Mutations in a nanobody designed against a DUF5615 domain-containing protein

Target, a DUF5615 domain-containing protein from Anaerolinea sp. (possibly a single domain of it): MFGVYFDEDSGHHAVVGAARRAGFQCLTTKEAGRRRRPDTEQLEFATEAGLVVYTCNAGDYGRLDKFWSAEGRIHAGIIVLTDQRAPVGVQLRALQNLAASVSAEEMRGRLVFLLNWA

Starting nanobody, numbered sequentially along the chain: EVQLVESGGGLVQAGGSLGLSCSASGLTVSDSIMGWYRQAPGKQREFVARIIPVNITNYADTVKGRFTISRDNAKNTVYLQMNSLKPEDTAVYYCSSFTVSLQRYWGQGTLVTVSS

The two are predicted to dock like this:
Amino acid sequence: MFGVYFDEDSGHHAVVGAARRAGFQCLTTKEAGRRRRPDTEQLEFATEAGLVVYTCNAGDYGRLDKFWSAEGRIHAGIIVLTDQRAPVGVQLRALQNLAASVSAEEMRGRLVFLLNWA
Amino acid sequence: EVQLVESGGGLVQAGGSLGLSCSASGLTVSDSIMGWYRQAPGKQREFVARIIPVNITNYADTVKGRFTISRDNAKNTVYLQMNSLKPEDTAVYYCSSFTVSLQRYWGQGTLVTVSS
Repeated sequence: MFGVYFDEDSGHHAVVGAARRAGFQCLTTKEAGRRRRPDTEQLEFATEAGLVVYTCNAGDYGRLDKFWSAEGRIHAGIIVLTDQRAPVGVQLRALQNLAASVSAEEMRGRLVFLLNWA
Repeated sequence: EVQLVESGGGLVQAGGSLGLSCSASGLTVSDSIMGWYRQAPGKQREFVARIIPVNITNYADTVKGRFTISRDNAKNTVYLQMNSLKPEDTAVYYCSSFTVSLQRYWGQGTLVTVSS
């Protein structure tokens, strides 16, 4: 089961807690000491940590995904939450469904939209 | 200047155990992605284990259940406990860090030889 790196702008302390109780290894940007660092650096850090990025910022991470692919670089995976107001239970169920279907290895180089897995 | 100094390598019989340590200076291990890699003769360096902030750990499939990475933040030191060693574990083991500045550092390595 893949682990998750939650970016700063997903206001999701309850989601992180729920994911941890469900057995996901989770790291936040606050815990990593990387608040306010650029998204390109966050993706590099998450990739080195072997963690899938969890973000609400579809624009920036969509561009980074395409840029990495064009350079032949493979990140550990990106999960995009398009609706920050989605209930915690919906987000957790989607995350659990994704993890049941897609391994950490299979997440490499992929960008997925979380709520498609709800 | 960042320095990573490995110790604890040596010769051990198959089925035995060995503990490696990596003493760091010039960086804080609790803030970094710390890891162990190994390189057998004629092979590429391969990932063994990593520990990241909040003590999340990852292991290569070939060592899961046998190896344990840990750290002592007060000593600025990372450890690799290797149990149930096999001849295929024979390699030079390298400590690695990936810092908050996104820079990677390597130790000089310590040789582990596992004999039949």

All structures and effects on binding described here are computed rather than measured.

1. If Pro53Lys + Phe98Leu + Leu102Ile + Arg104Gly is made in the nanobody, binding is likely to be far poorer. In the starting design, CDR3 residues Phe98 and Arg104 meet target Glu48 through packing and a salt bridge, respectively. Leu102 rests on target Arg34, Glu41 and Phe45, and Pro53 in CDR2 grazes target Leu27 and Glu31. The variant cannot be placed reliably on the target. Glycine cannot form the salt bridge, which may contribute, but no single mutation can be blamed. The starting design is kept.

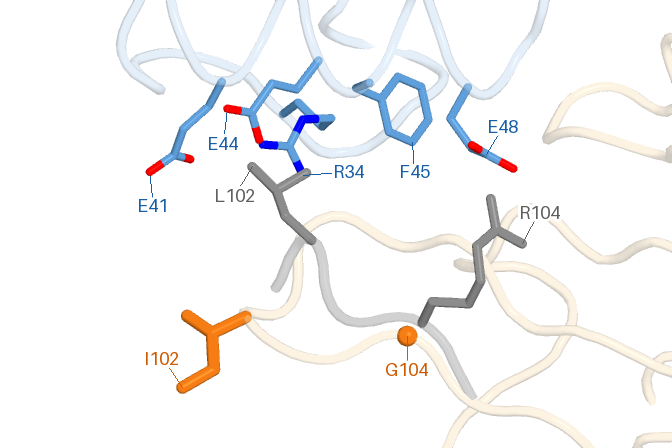
Leu102Ile and Arg104Gly are overlaid on the earlier pose, with old side chains gray, new ones orange, and target Arg34, Glu41, Phe45 and Glu48 blue. These views use one predicted model apiece and draw its polar contacts as dashes; the discussion ignores those that don't recur across predictions.

2. Phe98Leu + Thr99Ser + Val100Leu + Leu102Ile greatly weakens predicted affinity. These mutations all lie in CDR3, where Val100 makes a backbone hydrogen bond to target Arg34 and Thr99 has no stable contact. Each preserves the general chemistry of its side chain, yet no dependable binding mode emerges, suggesting that shape matters in this loop as well as hydrophobicity. None is carried forward.

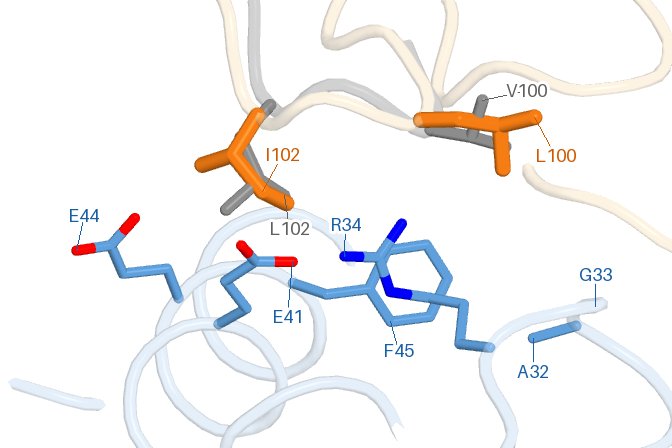
Leu102Ile and Val100Leu are shown near target Ala32, Arg34, Glu41 and Phe45.

3. Ile52Val ranks above the starting design in predicted binding. Ile52, in CDR2, lies against target Ala49 and Leu51. Valine, one carbon smaller, keeps the Ala49 contact, while nanobody Ile56 takes over the contact with Leu51. The smaller side chain may let its neighbour settle onto this hydrophobic patch. The variant becomes the best design so far.

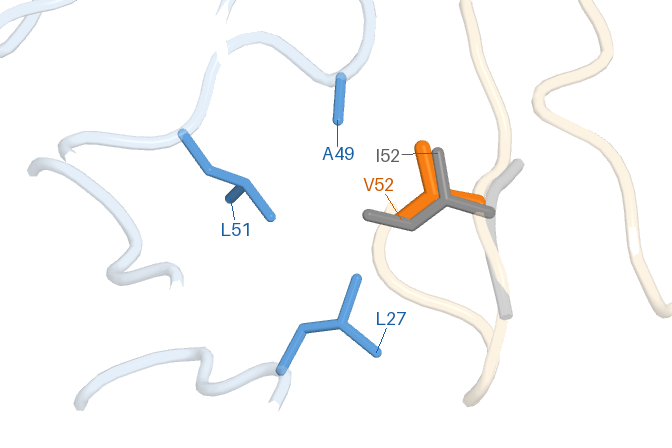
Ile52Val is shown with target Leu27, Ala49 and Leu51.

4. Modelled binding by the Arg50Asn + Val54Gly + Asn55Gly + Ser101Gly variant surpasses that of the best design so far. In CDR2, Asn50 keeps arginine's hydrogen bond to the backbone of target Glu48 but gives up its packing on Ala49. Gly54 only brushes target Leu27, where valine lay against Leu27 and Glu31, and position 55 still has no steady partner. In CDR3, the faint contact of position 101 moves from target Arg34 to Arg37. Elsewhere, nanobody Asn58 gains a hydrogen bond to the backbone of target Ala49, Pro53 reaches target Phe45, and Leu102 reaches target Glu44. In exchange, Ile56 leaves target Cys26, and Phe98 and Leu102 leave target Phe45. The smaller residues may allow the loops to reseat, although their separate effects are unknown. All four are carried forward.

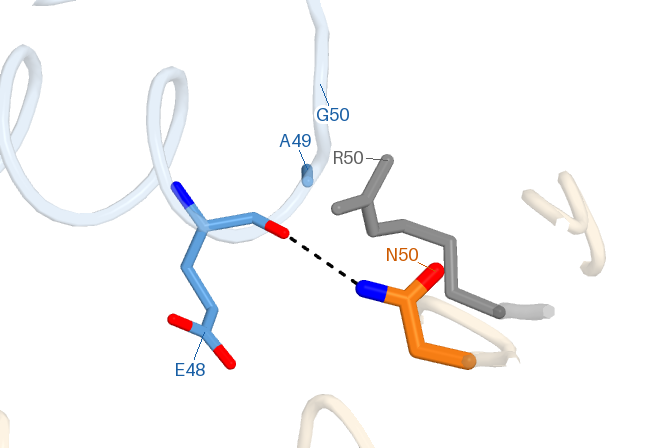
Arg50Asn is shown beside target Glu48, Ala49 and Gly50.

5. If Leu102Met is made, binding is likely to be comparable to that of the best design so far. Leucine touches target Glu41 and Glu44, whereas methionine retains only Glu41, and nanobody Thr99 picks up a contact with target Phe45. The loss and gain may roughly cancel. The mutation is not adopted.

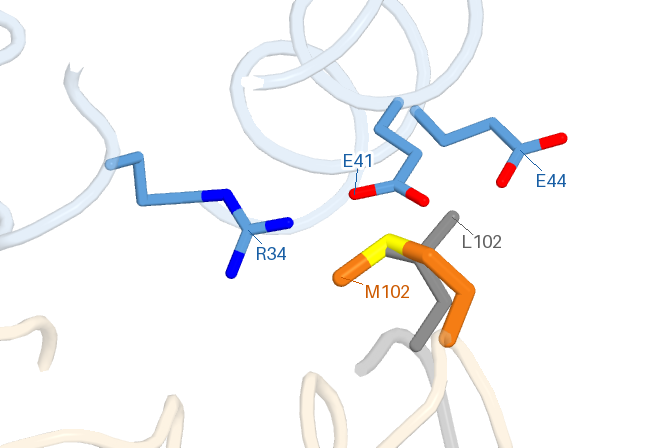
Leu102Met is shown with target Arg34, Glu41 and Glu44.

6. Asn58Ser sharply lowers predicted affinity. Asn58 in CDR2 forms the hydrogen bond to the target Ala49 backbone that appears in round 4, and with serine the nanobody has no well-defined position. Serine is also polar but is shorter, and probably cannot span the same distance. Because the mutation is made alone, it points directly to the importance of Asn58, which is retained.

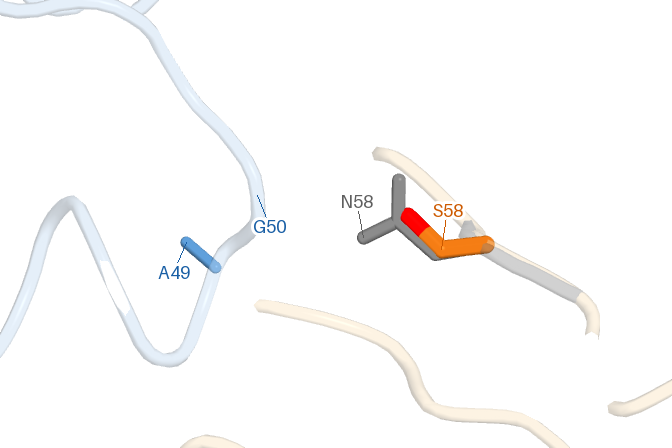
Asn58Ser is overlaid on the earlier pose beside target Ala49 and Gly50.

7. Prediction places Ile56Thr + Val100Glu + Gly101Gln + Arg104Glu far below the best design so far. Beforehand, Ile56 rests on target Gln25 and Leu51, Val100 bonds through the backbone to target Arg34, Gly101 skims target Arg37, and Arg104 pairs with target Glu48. No reliable complex is obtained. A negative charge facing Glu48 and a polar group beside Leu51 are both plausible causes, though neither is isolated. The set is discarded.

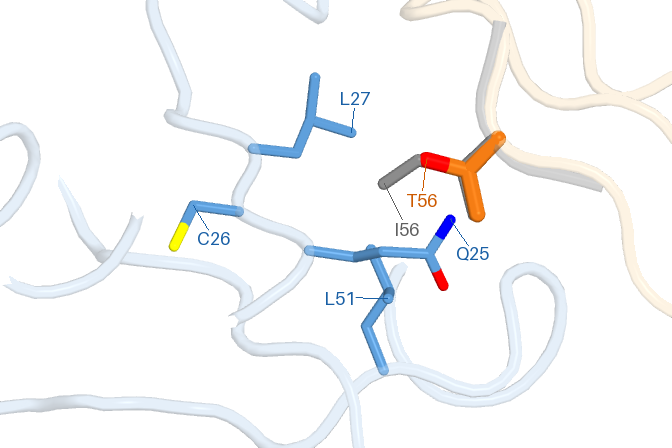
Ile56Thr is superimposed on the earlier pose with target Gln25, Cys26, Leu27 and Leu51.

8. Computed binding by the Ile33Thr + Gly54Val + Ile56Pro + Arg104Lys variant trails that of the best design so far by a wide margin. Ile33 in CDR1 covers Phe45, Glu48 and Ala49 on a target helix, and threonine would offer them less nonpolar surface. The other mutations alter CDR2 near target Leu27 and Leu51 and reshape the positive group facing target Glu48. The variant's placement is too uncertain to tell these effects apart, and none of the mutations is kept.

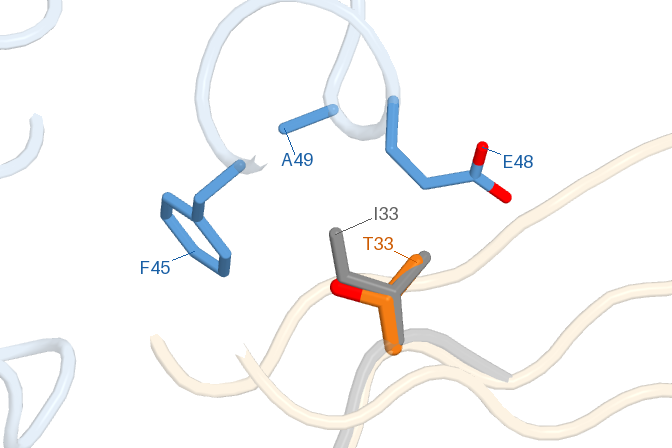
Ile33Thr is overlaid on the earlier pose with target Phe45, Glu48 and Ala49.

9. With Ser30Arg + Asn50Arg + Val100Pro + Gly101Asp, binding is likely to be poorer. Arg50 keeps the bond to the target Glu48 backbone and regains packing on Ala49, and Pro100 preserves the backbone bond to target Arg34. Asp101 loses the light touch on target Arg37, while position 30 in CDR1 has no stable contact either way. Nanobody Pro53 also gains target Ala32, and Ile56 gains target Cys26 and Leu27. These contacts do not explain the decline, and the set is dropped.

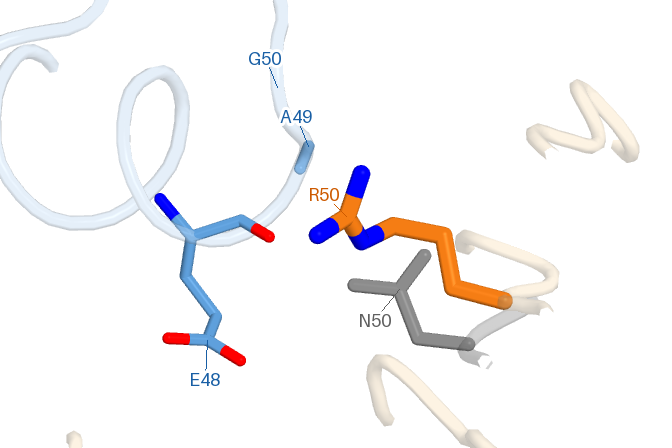
Asn50Arg is shown beside target Glu48, Ala49 and Gly50.

10. Val52Leu + Ile56Arg + Phe98Lys + Val100Phe is predicted to weaken affinity severely. The mutations add bulk next to target Ala49 and Arg34, and put charges where Ile56 meets target Gln25 and Leu51 and where Phe98 meets target Glu48. No convincing binding mode remains. Crowding or lost hydrophobic packing could be responsible, and the best design so far is unchanged.

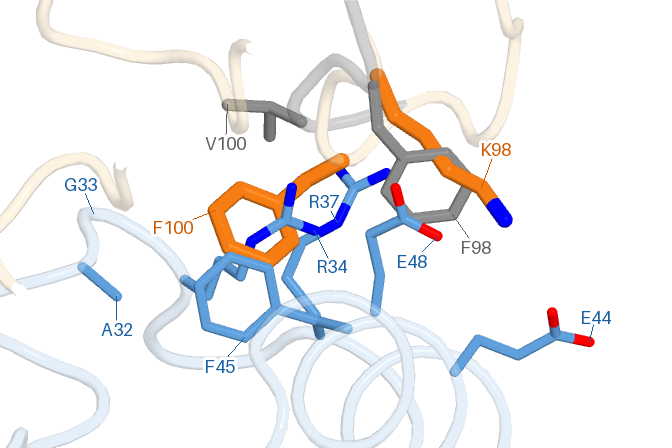
Val100Phe and Phe98Lys are overlaid on the earlier pose near target Arg34, Arg37, Phe45 and Glu48.

11. Ile33Val + Pro53Glu + Gly54Asn + Thr99Ile falls far below the best design so far in predicted binding. Ile33 and Pro53 both lie against target Phe45, whereas Gly54 and Thr99 only graze target Leu27 and Arg34, respectively. The variant's contacts cannot be assigned with confidence. Trimming one partner of the aromatic ring and giving another a charge may undermine that patch. The set is not adopted.

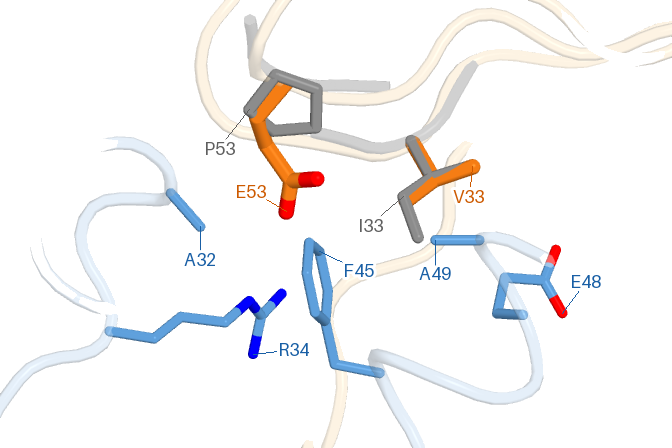
Ile33Val and Pro53Glu are superimposed on the earlier pose near target Ala32, Phe45, Glu48 and Ala49.

12. Modelled binding by the Ile56Pro variant lags far behind that of the best design so far. Proline still touches target Gln25 but exchanges Leu51 for Leu27, and the nanobody shifts on the target. Its ring restricts the backbone and may distort CDR2. Ile56 stays.

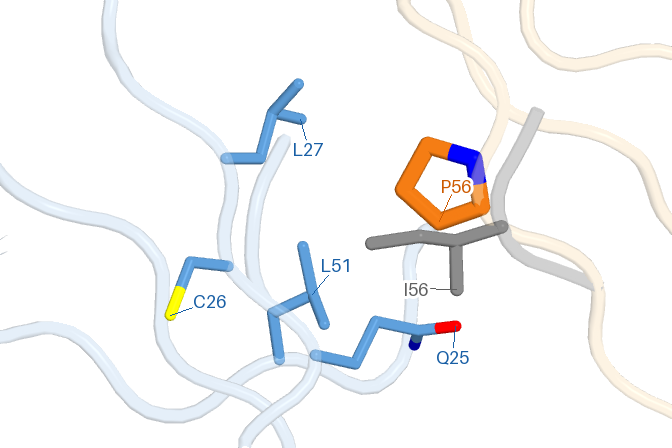
Ile56Pro is shown with target Gln25, Cys26, Leu27 and Leu51.

13. If Leu102Pro is made, binding is likely to be better. Proline keeps leucine's contact with target Glu41 and gives up Glu44. Meanwhile, nanobody Phe98 regains target Phe45, and Val100 comes to rest on target Arg37. Since flexible methionine brings no benefit here, proline may act by holding CDR3 in a shape that presents its neighbours well. The mutation joins the best design so far.

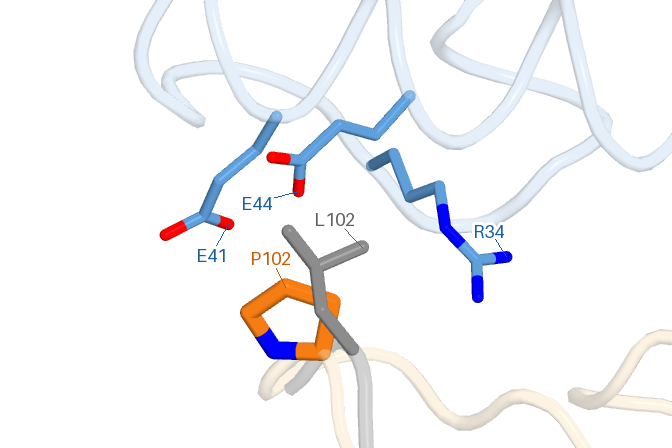
Leu102Pro is shown with target Arg34, Glu41 and Glu44.

14. Asp31Ser weakens predicted affinity. Asp31 in CDR1 makes a backbone hydrogen bond to target Arg34, whereas Ser31 merely brushes target Ala32. Although the bond involves the backbone, the aspartate side chain may help position the loop or attract the nearby arginine. Asp31 is retained.

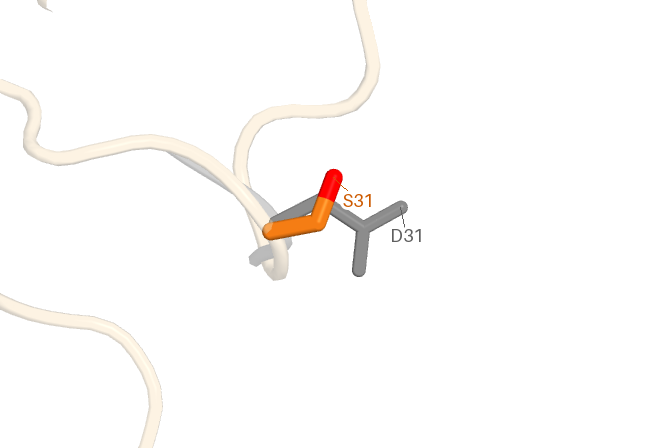
Asp31Ser is shown with no target residue near enough to be drawn.

15. Prediction puts Ile33Asn + Pro53Ile + Phe98Arg + Val100Asp far below the best design so far. Ile33, Pro53 and Phe98 all contact target Phe45, and Val100 lies against target Arg34 and Arg37. The variant has no trustworthy placement. Arginine near the target's glutamates and aspartate near its arginines look complementary, but any attraction apparently fails to offset the disturbed nonpolar packing. The set is discarded.

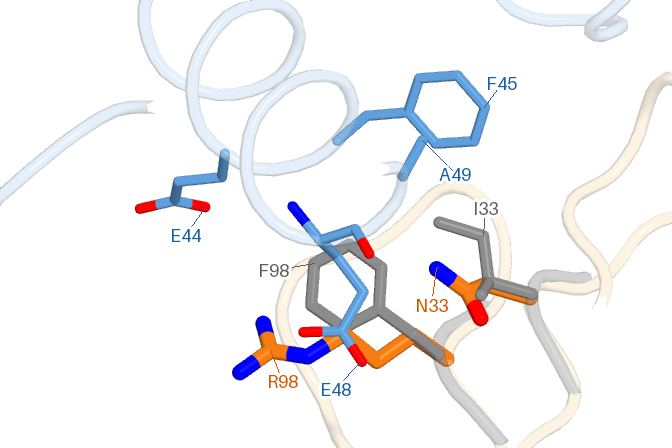
Ile33Asn and Phe98Arg are overlaid on the earlier pose with target Glu44, Phe45, Glu48 and Ala49.

16. Computed binding by the Ile56Met variant falls far short of that of the best design so far. Methionine touches target Gln25 and Leu51 just as isoleucine does, so the contacts do not account for the loss. An unbranched, flexible chain may fit less snugly. Ile56 is kept.

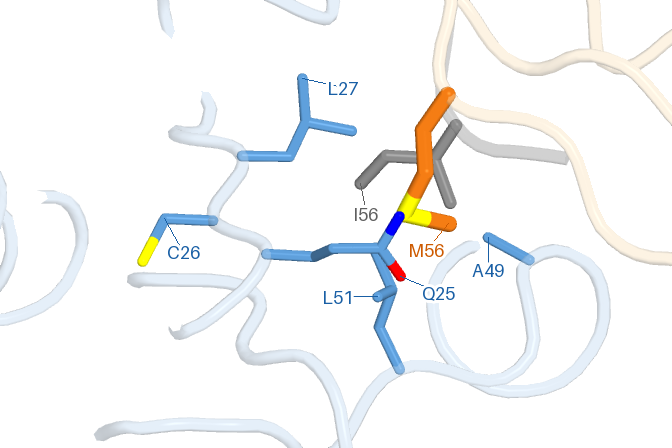
Ile56Met is shown with target Gln25, Leu27, Ala49 and Leu51.

17. If Ile56Phe is made, binding is likely to be poorer. The aromatic ring also preserves the contacts with target Gln25 and Leu51, leaving no obvious cause. Together with proline and methionine, which cost more, it suggests that this site prefers the compact, β-branched shape of isoleucine. The mutation is not adopted.

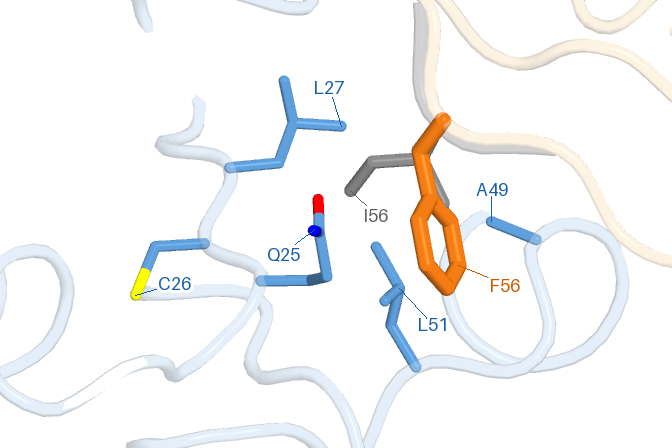
Ile56Phe is shown with target Gln25, Leu27, Ala49 and Leu51.

The best design overall carries Arg50Asn + Ile52Val + Val54Gly + Asn55Gly + Ser101Gly + Leu102Pro, from rounds 3, 4 and 13. It is predicted to bind far better than the starting nanobody, and its interface is modelled with confidence.

Final sequence: EVQLVESGGGLVQAGGSLGLSCSASGLTVSDSIMGWYRQAPGKQREFVANIVPGGITNYADTVKGRFTISRDNAKNTVYLQMNSLKPEDTAVYYCSSFTVGPQRYWGQGTLVTVSS

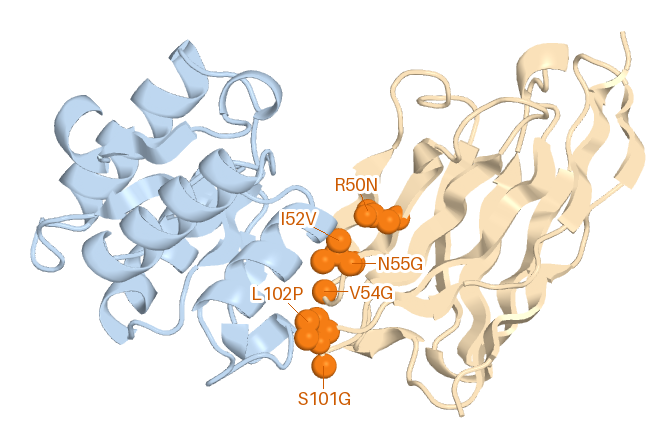
The whole final complex is shown with the target pale blue, the nanobody pale orange, and side chains that differ from the start as orange spheres.

The predictions favor a binder that covers the target's helical surface from Glu41 to Ala49 with nonpolar side chains. Nanobody Ile33, Pro53 and Phe98 surround target Phe45, a small Val52 meets target Ala49, and Pro102 rests on target Glu41. On the flanks, branched hydrophobic residues are favored, with Ile56 on target Gln25 and Leu51 and Val100 on target Arg34 and Arg37.

Polar contacts complete the modelled interface. Target Glu48 takes a salt bridge from Arg104, a hydrogen bond from framework Tyr37, and another to its backbone from Asn50. Nanobody Asn58 bonds to the backbone of target Ala49, and Asp31 makes a backbone bond to target Arg34. Single mutations support the choices of Asp31, Val52, Ile56, Asn58 and Pro102. The other preferences, including glycine at nanobody positions 54, 55 and 101, rest on combined mutations or contacts alone.

The predictions disfavor shortening Asp31 or Asn58 to serine and replacing Ile56, even with the other hydrophobic residues tried. Less directly, they argue against removing the charge of Arg104 or putting polar or charged side chains at the nonpolar positions. Overall, they favor compact residues that appear to let the loops seat well over added bulk or charge.